Designing an antibody Fv against a plant SUMO protein

The starting design is an antibody Fv whose heavy and light chains both rest against the target, small ubiquitin-related modifier 2-like isoform X2 from Rubiaceae. Each structure and effect described here comes from computation rather than measurement.

Target sequence: MSANGGESTASIEMEKSKVTESTVAIKVTSQDGKETFFRIRRESQMKKLLIAYCQKFFLNYQTTRFFYEGDYFNHNKTPNELLKDA

Starting design: VH: EVQLLESGGGLVQPGGSLRLSCAASGFTFSSYNMMWVRQAPGKGLEWVSSISDGGDSAFYADTVKGRFTISRDNSKNTLYLQMNSLRAEDTAVYYCARPDDDTSTYLDYWGQGTLVTVSS VL: QSALTQPASVSGSPGQSITISCTGTSSDVGNLISVSWYQQHPGKAPKLMIYDDDERPSGVSNRFSGSKSGNTASLTISGLQAEDEADYYCSSVTDNGKWVFGTGTKVTVL

Co-folded model of the target and the binder:
């Protein structure tokens, strides 16, 4: 059993939803293809979700890399802000 | 119904070892991270260790790191805590607890605890 | 790791409302960190009362409510009853994956 001491990566996809919905479904896909689904308020920072993901999977937030549409992104942005920037 | 049942507590001398078990039932054990929390007599709750659902990752409180080892056997629905180099300050009731399966940020079920007394 | 700060005791009369505070830092109570609350009667295991700052699990009375502002989480018990006499603990998981509990609050119903 090895500790997760190396860099890990995950990809973020947002479920397309109407702007009138207060939450957004977000899929996080790990580098080995495992998919995990979360709901987050449109106005909450993505960092809250990413910290929870790392807590759930025993990952180090500081060393885990997250991609949205193939690129790094500012973790302080909200789902609303990321959808506008696309 | 979710049940967590700890066993293996008892009286042990300082420097000794003890192995705790937590038998789980009523849920898919292998889908949940698991945790040990302890409480010294008359004192508050203290996190001891947590382990991932597959058993391949674990975190430890600084006060027990290097002395305690958390493990699990998913085929037996059992969580373990191996406690070595025991000290008087390890005297406590040890609880098995289950983090939620969504974010693993709160403990939705607890066992009734098993008492470990470290005394010469 | 430092425990979250709670008052040692809070008391109230039947039917009154009381509030228990839980204070930490931005890394263990702040707006990015979820707080949960546990009730413990003497000789019993803790029971989850509030999660994610203000959510109640099924089966927990709506007399229990949670809130958070800044680095302080609060548990409010309205309509205080004798069975609410117990110890109460807040808890969180910090941004580095360590769990922390509050120092605990003894609630006395007068």
């Amino acid at each position: 059993m090895s500790a997760n001491g190396g860099e890990s990566t995950a990809s973020i996809e947002m479920e397309k939803s109407k702007v009138t919905e207060s939450t957004v479904a977000i899929k996080v896909t790990s580098q080995d293809g495992k998919e995990t689904f979360f709901r987050i308020r449109r106005e909450s920072q993505m960092k809250k979700l990413l910290i929870a993901y790392c807590q759930k999977f025993f990952l180090n937030y500081q060393t885990t890399r997250f991609f949205y549409e193939g690129d790094y992104f500012n973790h302080n942005k909200t789902p609303n802000e990321l959808l506008k920037d696309a | 119904e979710v049940q967590l049942l700890e066993s293996g507590g008892g009286l042990v001398q300082p420097g000794g070892s003890l192995r705790l078990s937590c038998a789980a039932s009523g849920f898919t054990f292998s889908s949940y991270n698991m945790m040990w929390v302890r409480q010294a007599p008359g004192k508050g709750l203290e996190w001891v260790s947590s382990i991932s659902d597959g058993g391949d990752s674990a975190f430890y409180a600084d006060t027990v790191k290097g002395r305690f080892t958390i493990s699990r056997d998913n085929s037996k629905n059992t969580l373990y805590l191996q406690m070595n180099s025991l000290r008087a300050e390890d005297t406590a009731v040890y609880y098995c607890a289950r983090p939620d399966d969504d974010t693993s940020t709160y403990l939705d079920y607890w066992g009734q605890g098993t008492l470990v007394t470290v005394s010469s | 790791q430092s425990a979250l700060t709670q008052p040692a005791s809070v008391s109230g009369s039947p039917g009154q409302s009381i509030t228990i505070s839980c204070t930490g830092t931005s890394s263990d109570v702040g707006n990015l960190i979820s707080v949960s609350w546990y009730q413990q009667h003497p000789g019993k295991a803790p029971k989850l009362m509030i999660y994610d700052d203000d959510e109640r699990p099924s089966g927990v009375s709506n007399r229990f409510s949670g809130s958070k502002s800044g680095n302080t989480a609060s548990l409010t018990i309205s309509g205080l009853q004798a069975e609410d006499e117990a110890d109460y603990y807040c808890s969180s998981v910090t941004d580095n994956g360590k769990w922390v509990f509050g120092t605990g609050t003894k609630v006395t119903v007068l």

Binder residues carry H: for the heavy chain or L: for the light, numbered sequentially along each chain. Target residues have no prefix.

H:N33 of CDR-H1 joins H:S50, H:S52, H:S57 and H:F59 of CDR-H2 around F58, in a target loop. H:N33 also hydrogen-bonds to the backbone of the helix residue K56. In CDR-H3, H:D101 and H:D102 make backbone hydrogen bonds with K56, H:S104 lies against it, and H:T103 touches F38 and A52. On the light chain, L:L32 meets Q45 and K47, L:V93 and L:T94 make backbone hydrogen bonds with Q55, and L:D95 rests on I51.

Each candidate is compared with the parent sequence, the best design up to that point.

Problem. What does H:D56→L do in CDR-H2?

Solution. It is predicted to be harmless. The aspartate only grazes M1, and the leucine only grazes S2. With so little contact, trading charge for a hydrophobic group seems to matter little. The parent stays.

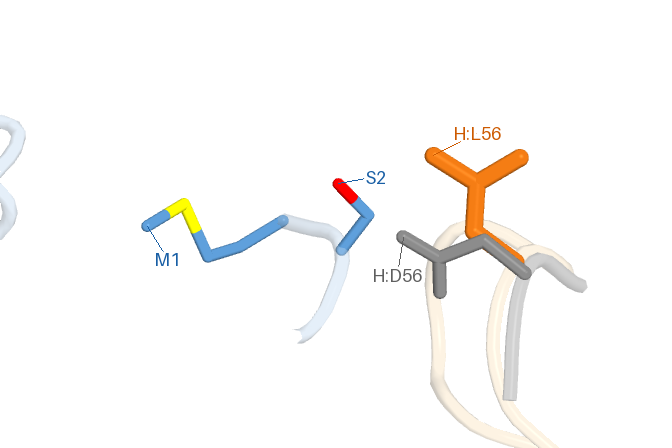
H:D56→L beside M1 and S2, with the old side chain gray, the new one orange and target residues blue. Here and below, any dashes link polar atoms that lie close in one sampled model; the text counts only contacts that most of the models share.

Problem. How does H:S57→N/H:A58→T/L:G97→E fare?

Solution. It ranks far worse and is dropped. In the parent, H:S57 lies against F58, H:A58 brushes it, and L:G97 in CDR-L3 has no lasting contact. The candidate cannot be placed reliably on the target, and this result alone cannot assign the blame.

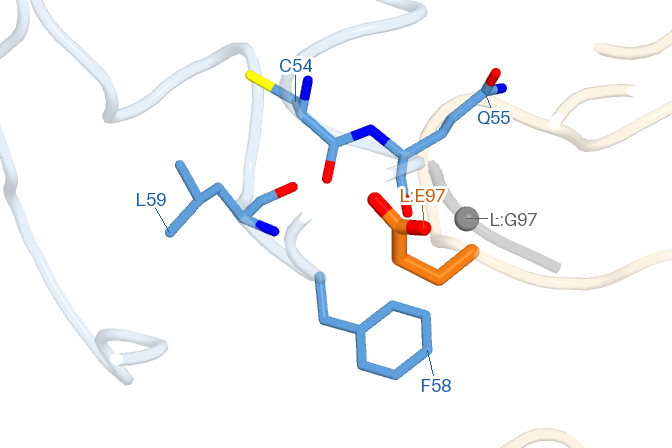
L:G97→E with C54, Q55, F58 and L59.

Problem. What follows from H:G55→Y in CDR-H2?

Solution. The predicted effect is negative, so the glycine stays. It has no regular target contact, and the tyrosine version has no dependable pose. A large ring may crowd this turn, though no contact confirms that.

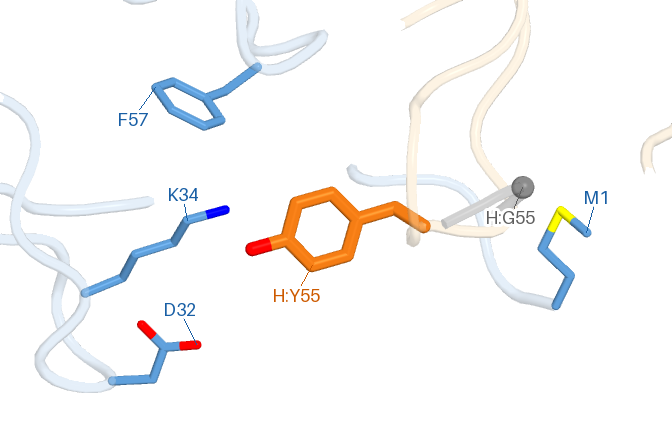
H:G55→Y laid onto the parent's pose, with M1, D32, K34 and F57.

Problem. What happens in CDR-H3 with H:D101→G?

Solution. The ranking is about level, and the parent is kept. Glycine preserves the backbone hydrogen bond with K56, although H:T103 loses touch with A52. The main chain appears to do the work here, leaving the acidic side chain dispensable.

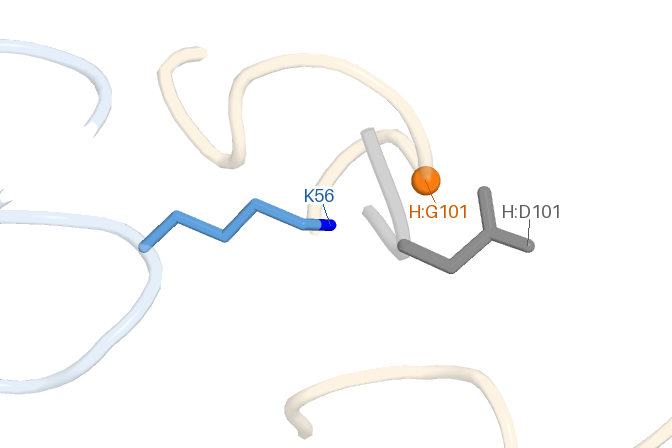
H:D101→G next to K56.

Problem. How does L:N31→Q affect CDR-L1?

Solution. It is computed to be neutral and is not kept. Asparagine skims K48, while the longer glutamine finds no stable partner. The lost contact was probably too slight to matter.

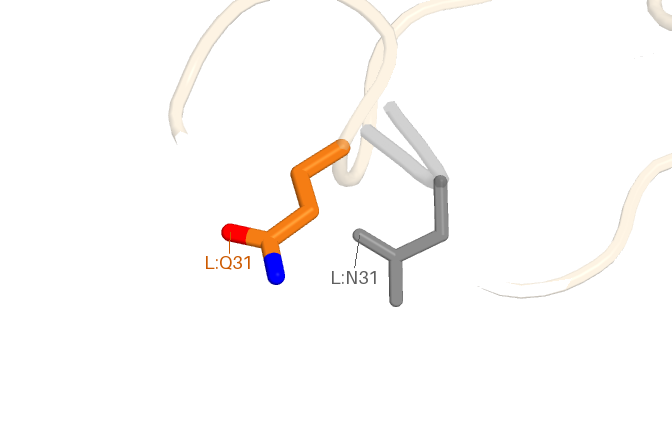
L:N31→Q, with no target residue near enough to draw.

Problem. What is the effect of H:G55→N/H:D101→E/L:L32→P?

Solution. The combination is predicted to boost binding and becomes the parent sequence. H:N55 stays clear of the target, and H:E101 keeps the backbone bond with K56. Where leucine met Q45 and K47, L:P32 lies against K47 and K48. Elsewhere, H:S104 comes away from K56. Proline may stiffen CDR-L1 against the lysines' hydrocarbon stems, but no single change can be credited.

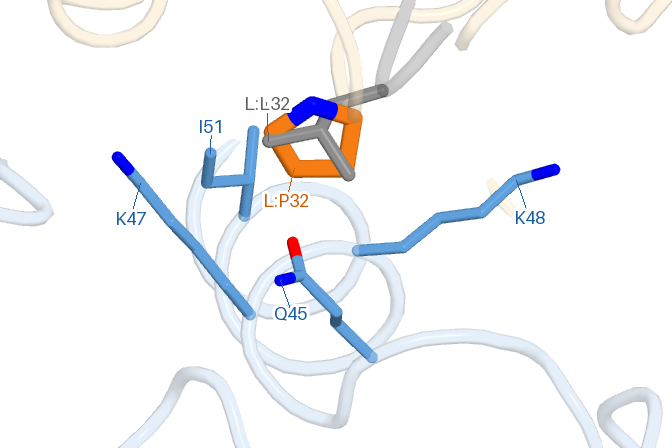
L:L32→P with Q45, K47, K48 and I51.

Problem. What does H:S57→N do by itself?

Solution. It ranks about the same, so serine stays. Both side chains lie against F58, and H:S104 gains a backbone hydrogen bond with Q55. This edge of the pocket seems to accept either small polar residue.

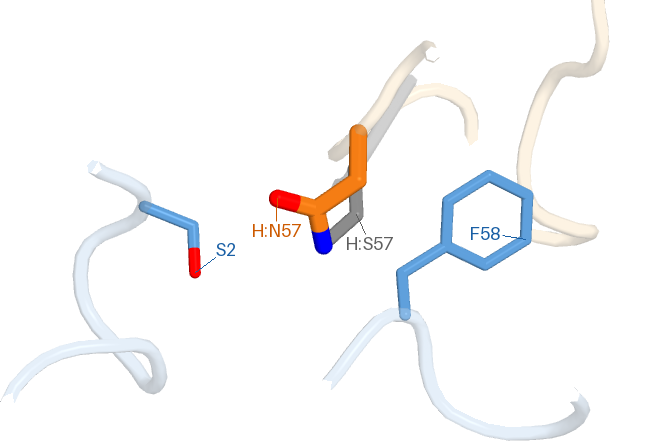
H:S57→N with S2 and F58.

Problem. How does H:T103→L play out in CDR-H3?

Solution. It is predicted to diminish binding and is set aside. Threonine touches A52, while leucine reaches both A52 and the strand residue F38. H:D102 also regains its backbone bond with K56, and H:S104 its contact there. These contacts do not explain the decline: a fuller interface need not rank better.

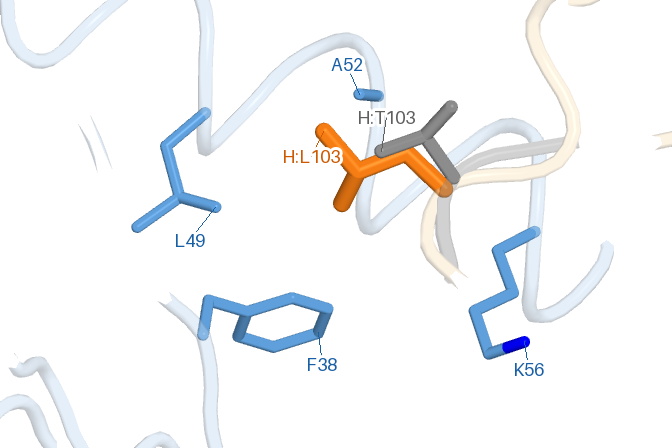
H:T103→L with F38, L49, A52 and K56.

Problem. What comes of H:S52→E in CDR-H2?

Solution. It is computed to be strongly unfavorable, and the parent stands. Serine sits against F58, but with glutamate no convincing pose emerges. A long, charged side chain probably fits poorly beside the aromatic ring.

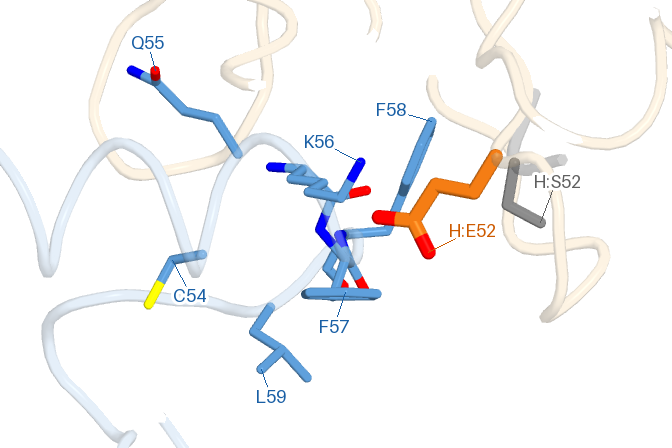
H:S52→E laid onto the parent's pose, with C54, Q55, K56, F57, F58 and L59.

Problem. And H:S52→L, at the same position?

Solution. This also ranks far worse and is discarded. Again the serine's contact with F58 gives way to an uncertain pose. Since a hydrophobic residue fares as poorly as a charged one, the likely limit is size, although losing the hydroxyl could also matter.

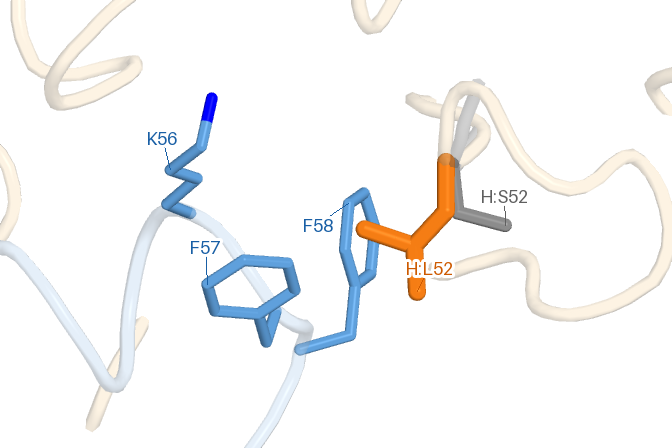
H:S52→L laid onto the parent's pose, with K56, F57 and F58.

Problem. What does L:G97→E do by itself?

Solution. The predicted effect is positive, and this becomes the parent. Where glycine had no partner, glutamate lies along L59, N60 and Y61 and hydrogen-bonds to the backbone of Y61. Meanwhile L:D95 forms a salt bridge with K47, L:P32 reaches Q45, and H:S104 makes a backbone bond with Q55. A carboxylate is a good acceptor for an exposed backbone amide, and this anchor may settle the neighboring loops.

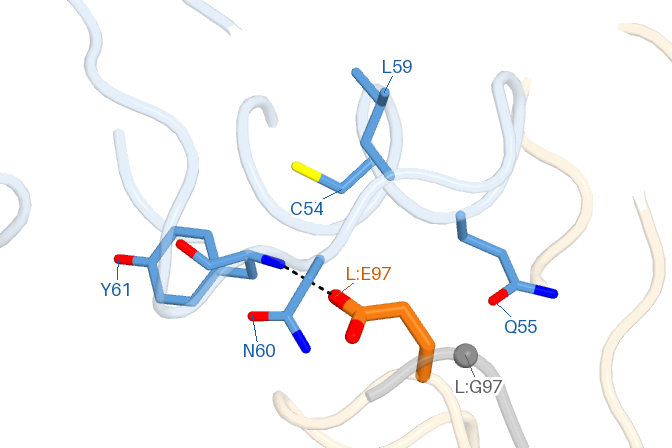
L:G97→E with C54, Q55, L59, N60 and Y61.

Problem. How does H:A58→T fare alone?

Solution. It is predicted to be very harmful, so alanine remains. Alanine only brushes F58, yet threonine leaves the complex without a reliable pose. Its branched side chain may distort the stretch holding H:S57 and H:F59 against the ring. This makes it the likely cause of the poor showing of H:S57→N/H:A58→T/L:G97→E, whose other changes were separately neutral and favorable, though on a later parent.

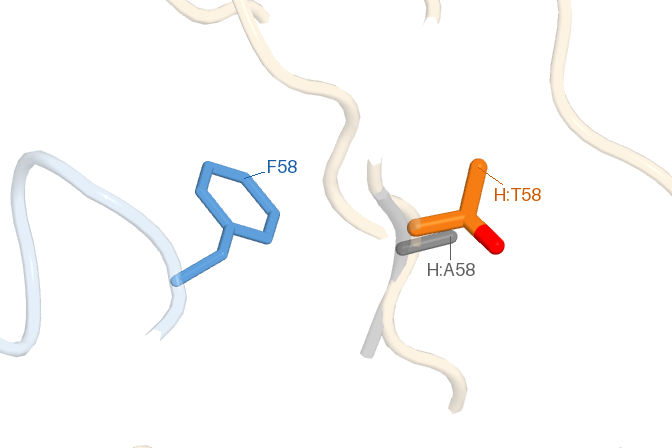
H:A58→T near F58.

Problem. What results from H:F59→M in CDR-H2?

Solution. Predicted binding is essentially unchanged, and the parent is retained. Methionine covers F58 as phenylalanine does, and L:E97 picks up contact with C54. This wall of the pocket apparently works with a hydrophobic side chain whether or not it is aromatic.

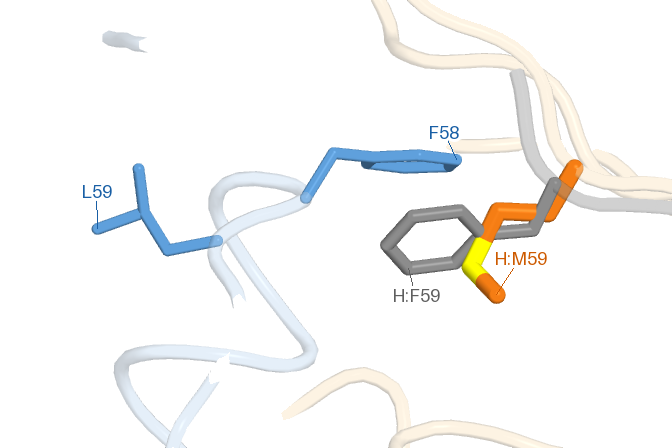
H:F59→M with F58 and L59.

Problem. What does H:S104→D do in CDR-H3?

Solution. It ranks much worse and is not adopted. Serine's backbone hydrogen bond with Q55 disappears, and aspartate presses against Q55 and K56 without forming a salt bridge. Partly burying an unpaired charge, in an already acidic loop, may be the cost.

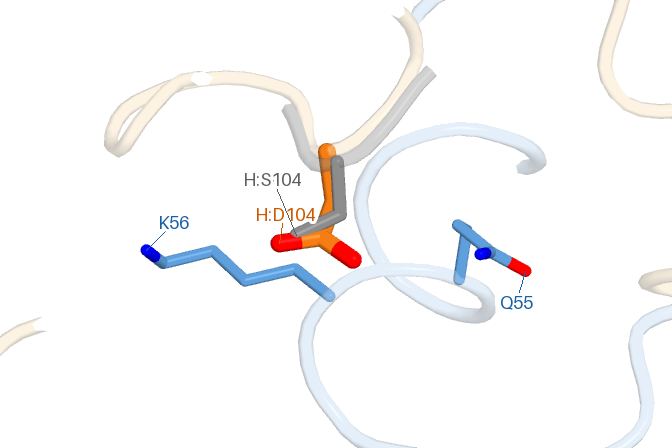
H:S104→D with Q55 and K56.

Problem. How does H:S50→N affect the design?

Solution. It is computed to be favorable and gives a new parent. Asparagine lies against F58 as serine did. Farther off, H:T105 meets Q55, L:D54 forms a salt bridge with R41, and L:D95 packs against K47. H:S104 loses its backbone bond with Q55, and L:E97 loses its packing against Y61. The slightly larger amide may fill the pocket better and shift how the whole Fv sits.

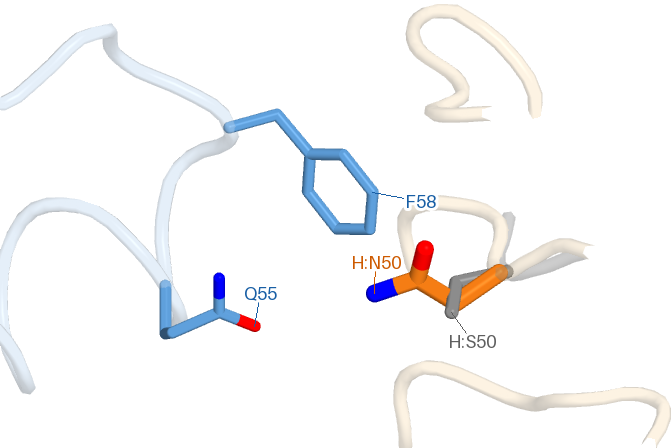
H:S50→N with Q55 and F58.

Problem. What is the effect of H:I51→L/H:S57→N/H:E101→S?

Solution. The ranking holds about steady, and the parent stays. H:L51 grazes F58 as isoleucine did, H:N57 keeps the contact with that ring, and H:S101 keeps the backbone bond with K56. This agrees with the tolerance already seen at H:57 and H:101.

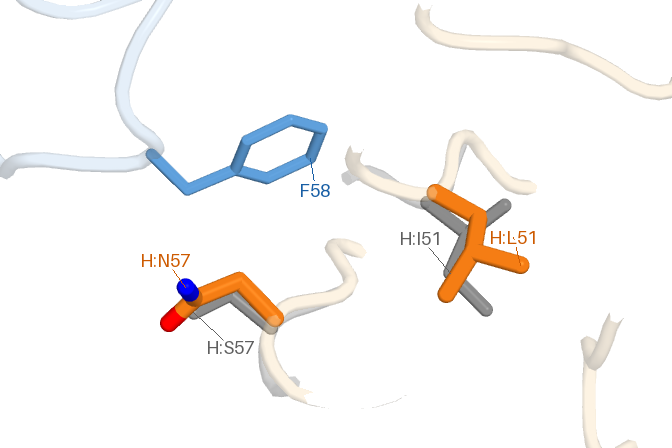
H:S57→N and H:I51→L near F58.

The best design overall carries H:S50→N/H:G55→N/H:D101→E/L:L32→P/L:G97→E. It ranks far better than the start, and its interface is predicted with confidence.

Final design: VH: EVQLLESGGGLVQPGGSLRLSCAASGFTFSSYNMMWVRQAPGKGLEWVSNISDGNDSAFYADTVKGRFTISRDNSKNTLYLQMNSLRAEDTAVYYCARPDEDTSTYLDYWGQGTLVTVSS VL: QSALTQPASVSGSPGQSITISCTGTSSDVGNPISVSWYQQHPGKAPKLMIYDDDERPSGVSNRFSGSKSGNTASLTISGLQAEDEADYYCSSVTDNEKWVFGTGTKVTVL

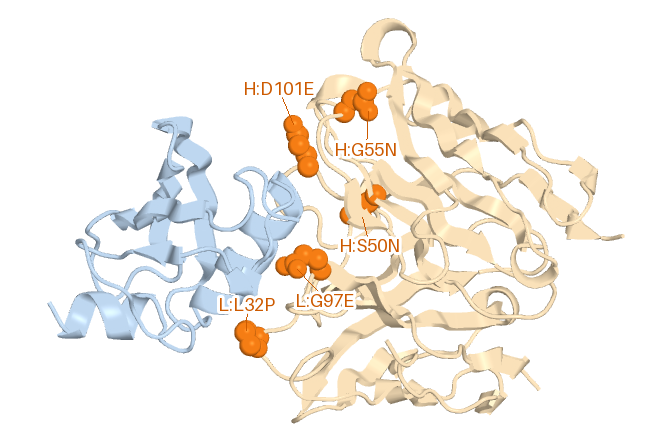
The final complex, with the target pale blue, the binder pale orange and side chains that differ from the start as orange spheres.

For this target, the predictions favor a close-fitting pocket around F58, built from H:N33, asparagine at H:50, serine at H:52, a small polar residue at H:57, and phenylalanine or methionine at H:59. Along the helix, H:N33 and H:101 hold K56 through backbone hydrogen bonds, and the side chain at H:101 can vary. Small, uncharged H:T103, H:S104 and H:T105 cover A52 and Q55, while L:V93 touches Q55 and L:W99 hydrogen-bonds to it.

On the light chain, the favored design sets L:P32 against Q45, K47 and K48 and gives the target's basic residues acidic partners: L:D95 for K47, L:D52 for K48, and L:D54 and L:E55 for R41. L:D95 also contacts I51, Y61 and Q62. Of the light chain's acidic residues, only glutamate at L:97 has its predicted benefit isolated, and it hydrogen-bonds to N60 and the backbone of Y61.

The predictions argue most strongly against larger side chains at H:52, threonine at H:58 and aspartate at H:104, and also against tyrosine at H:55 and leucine at H:103.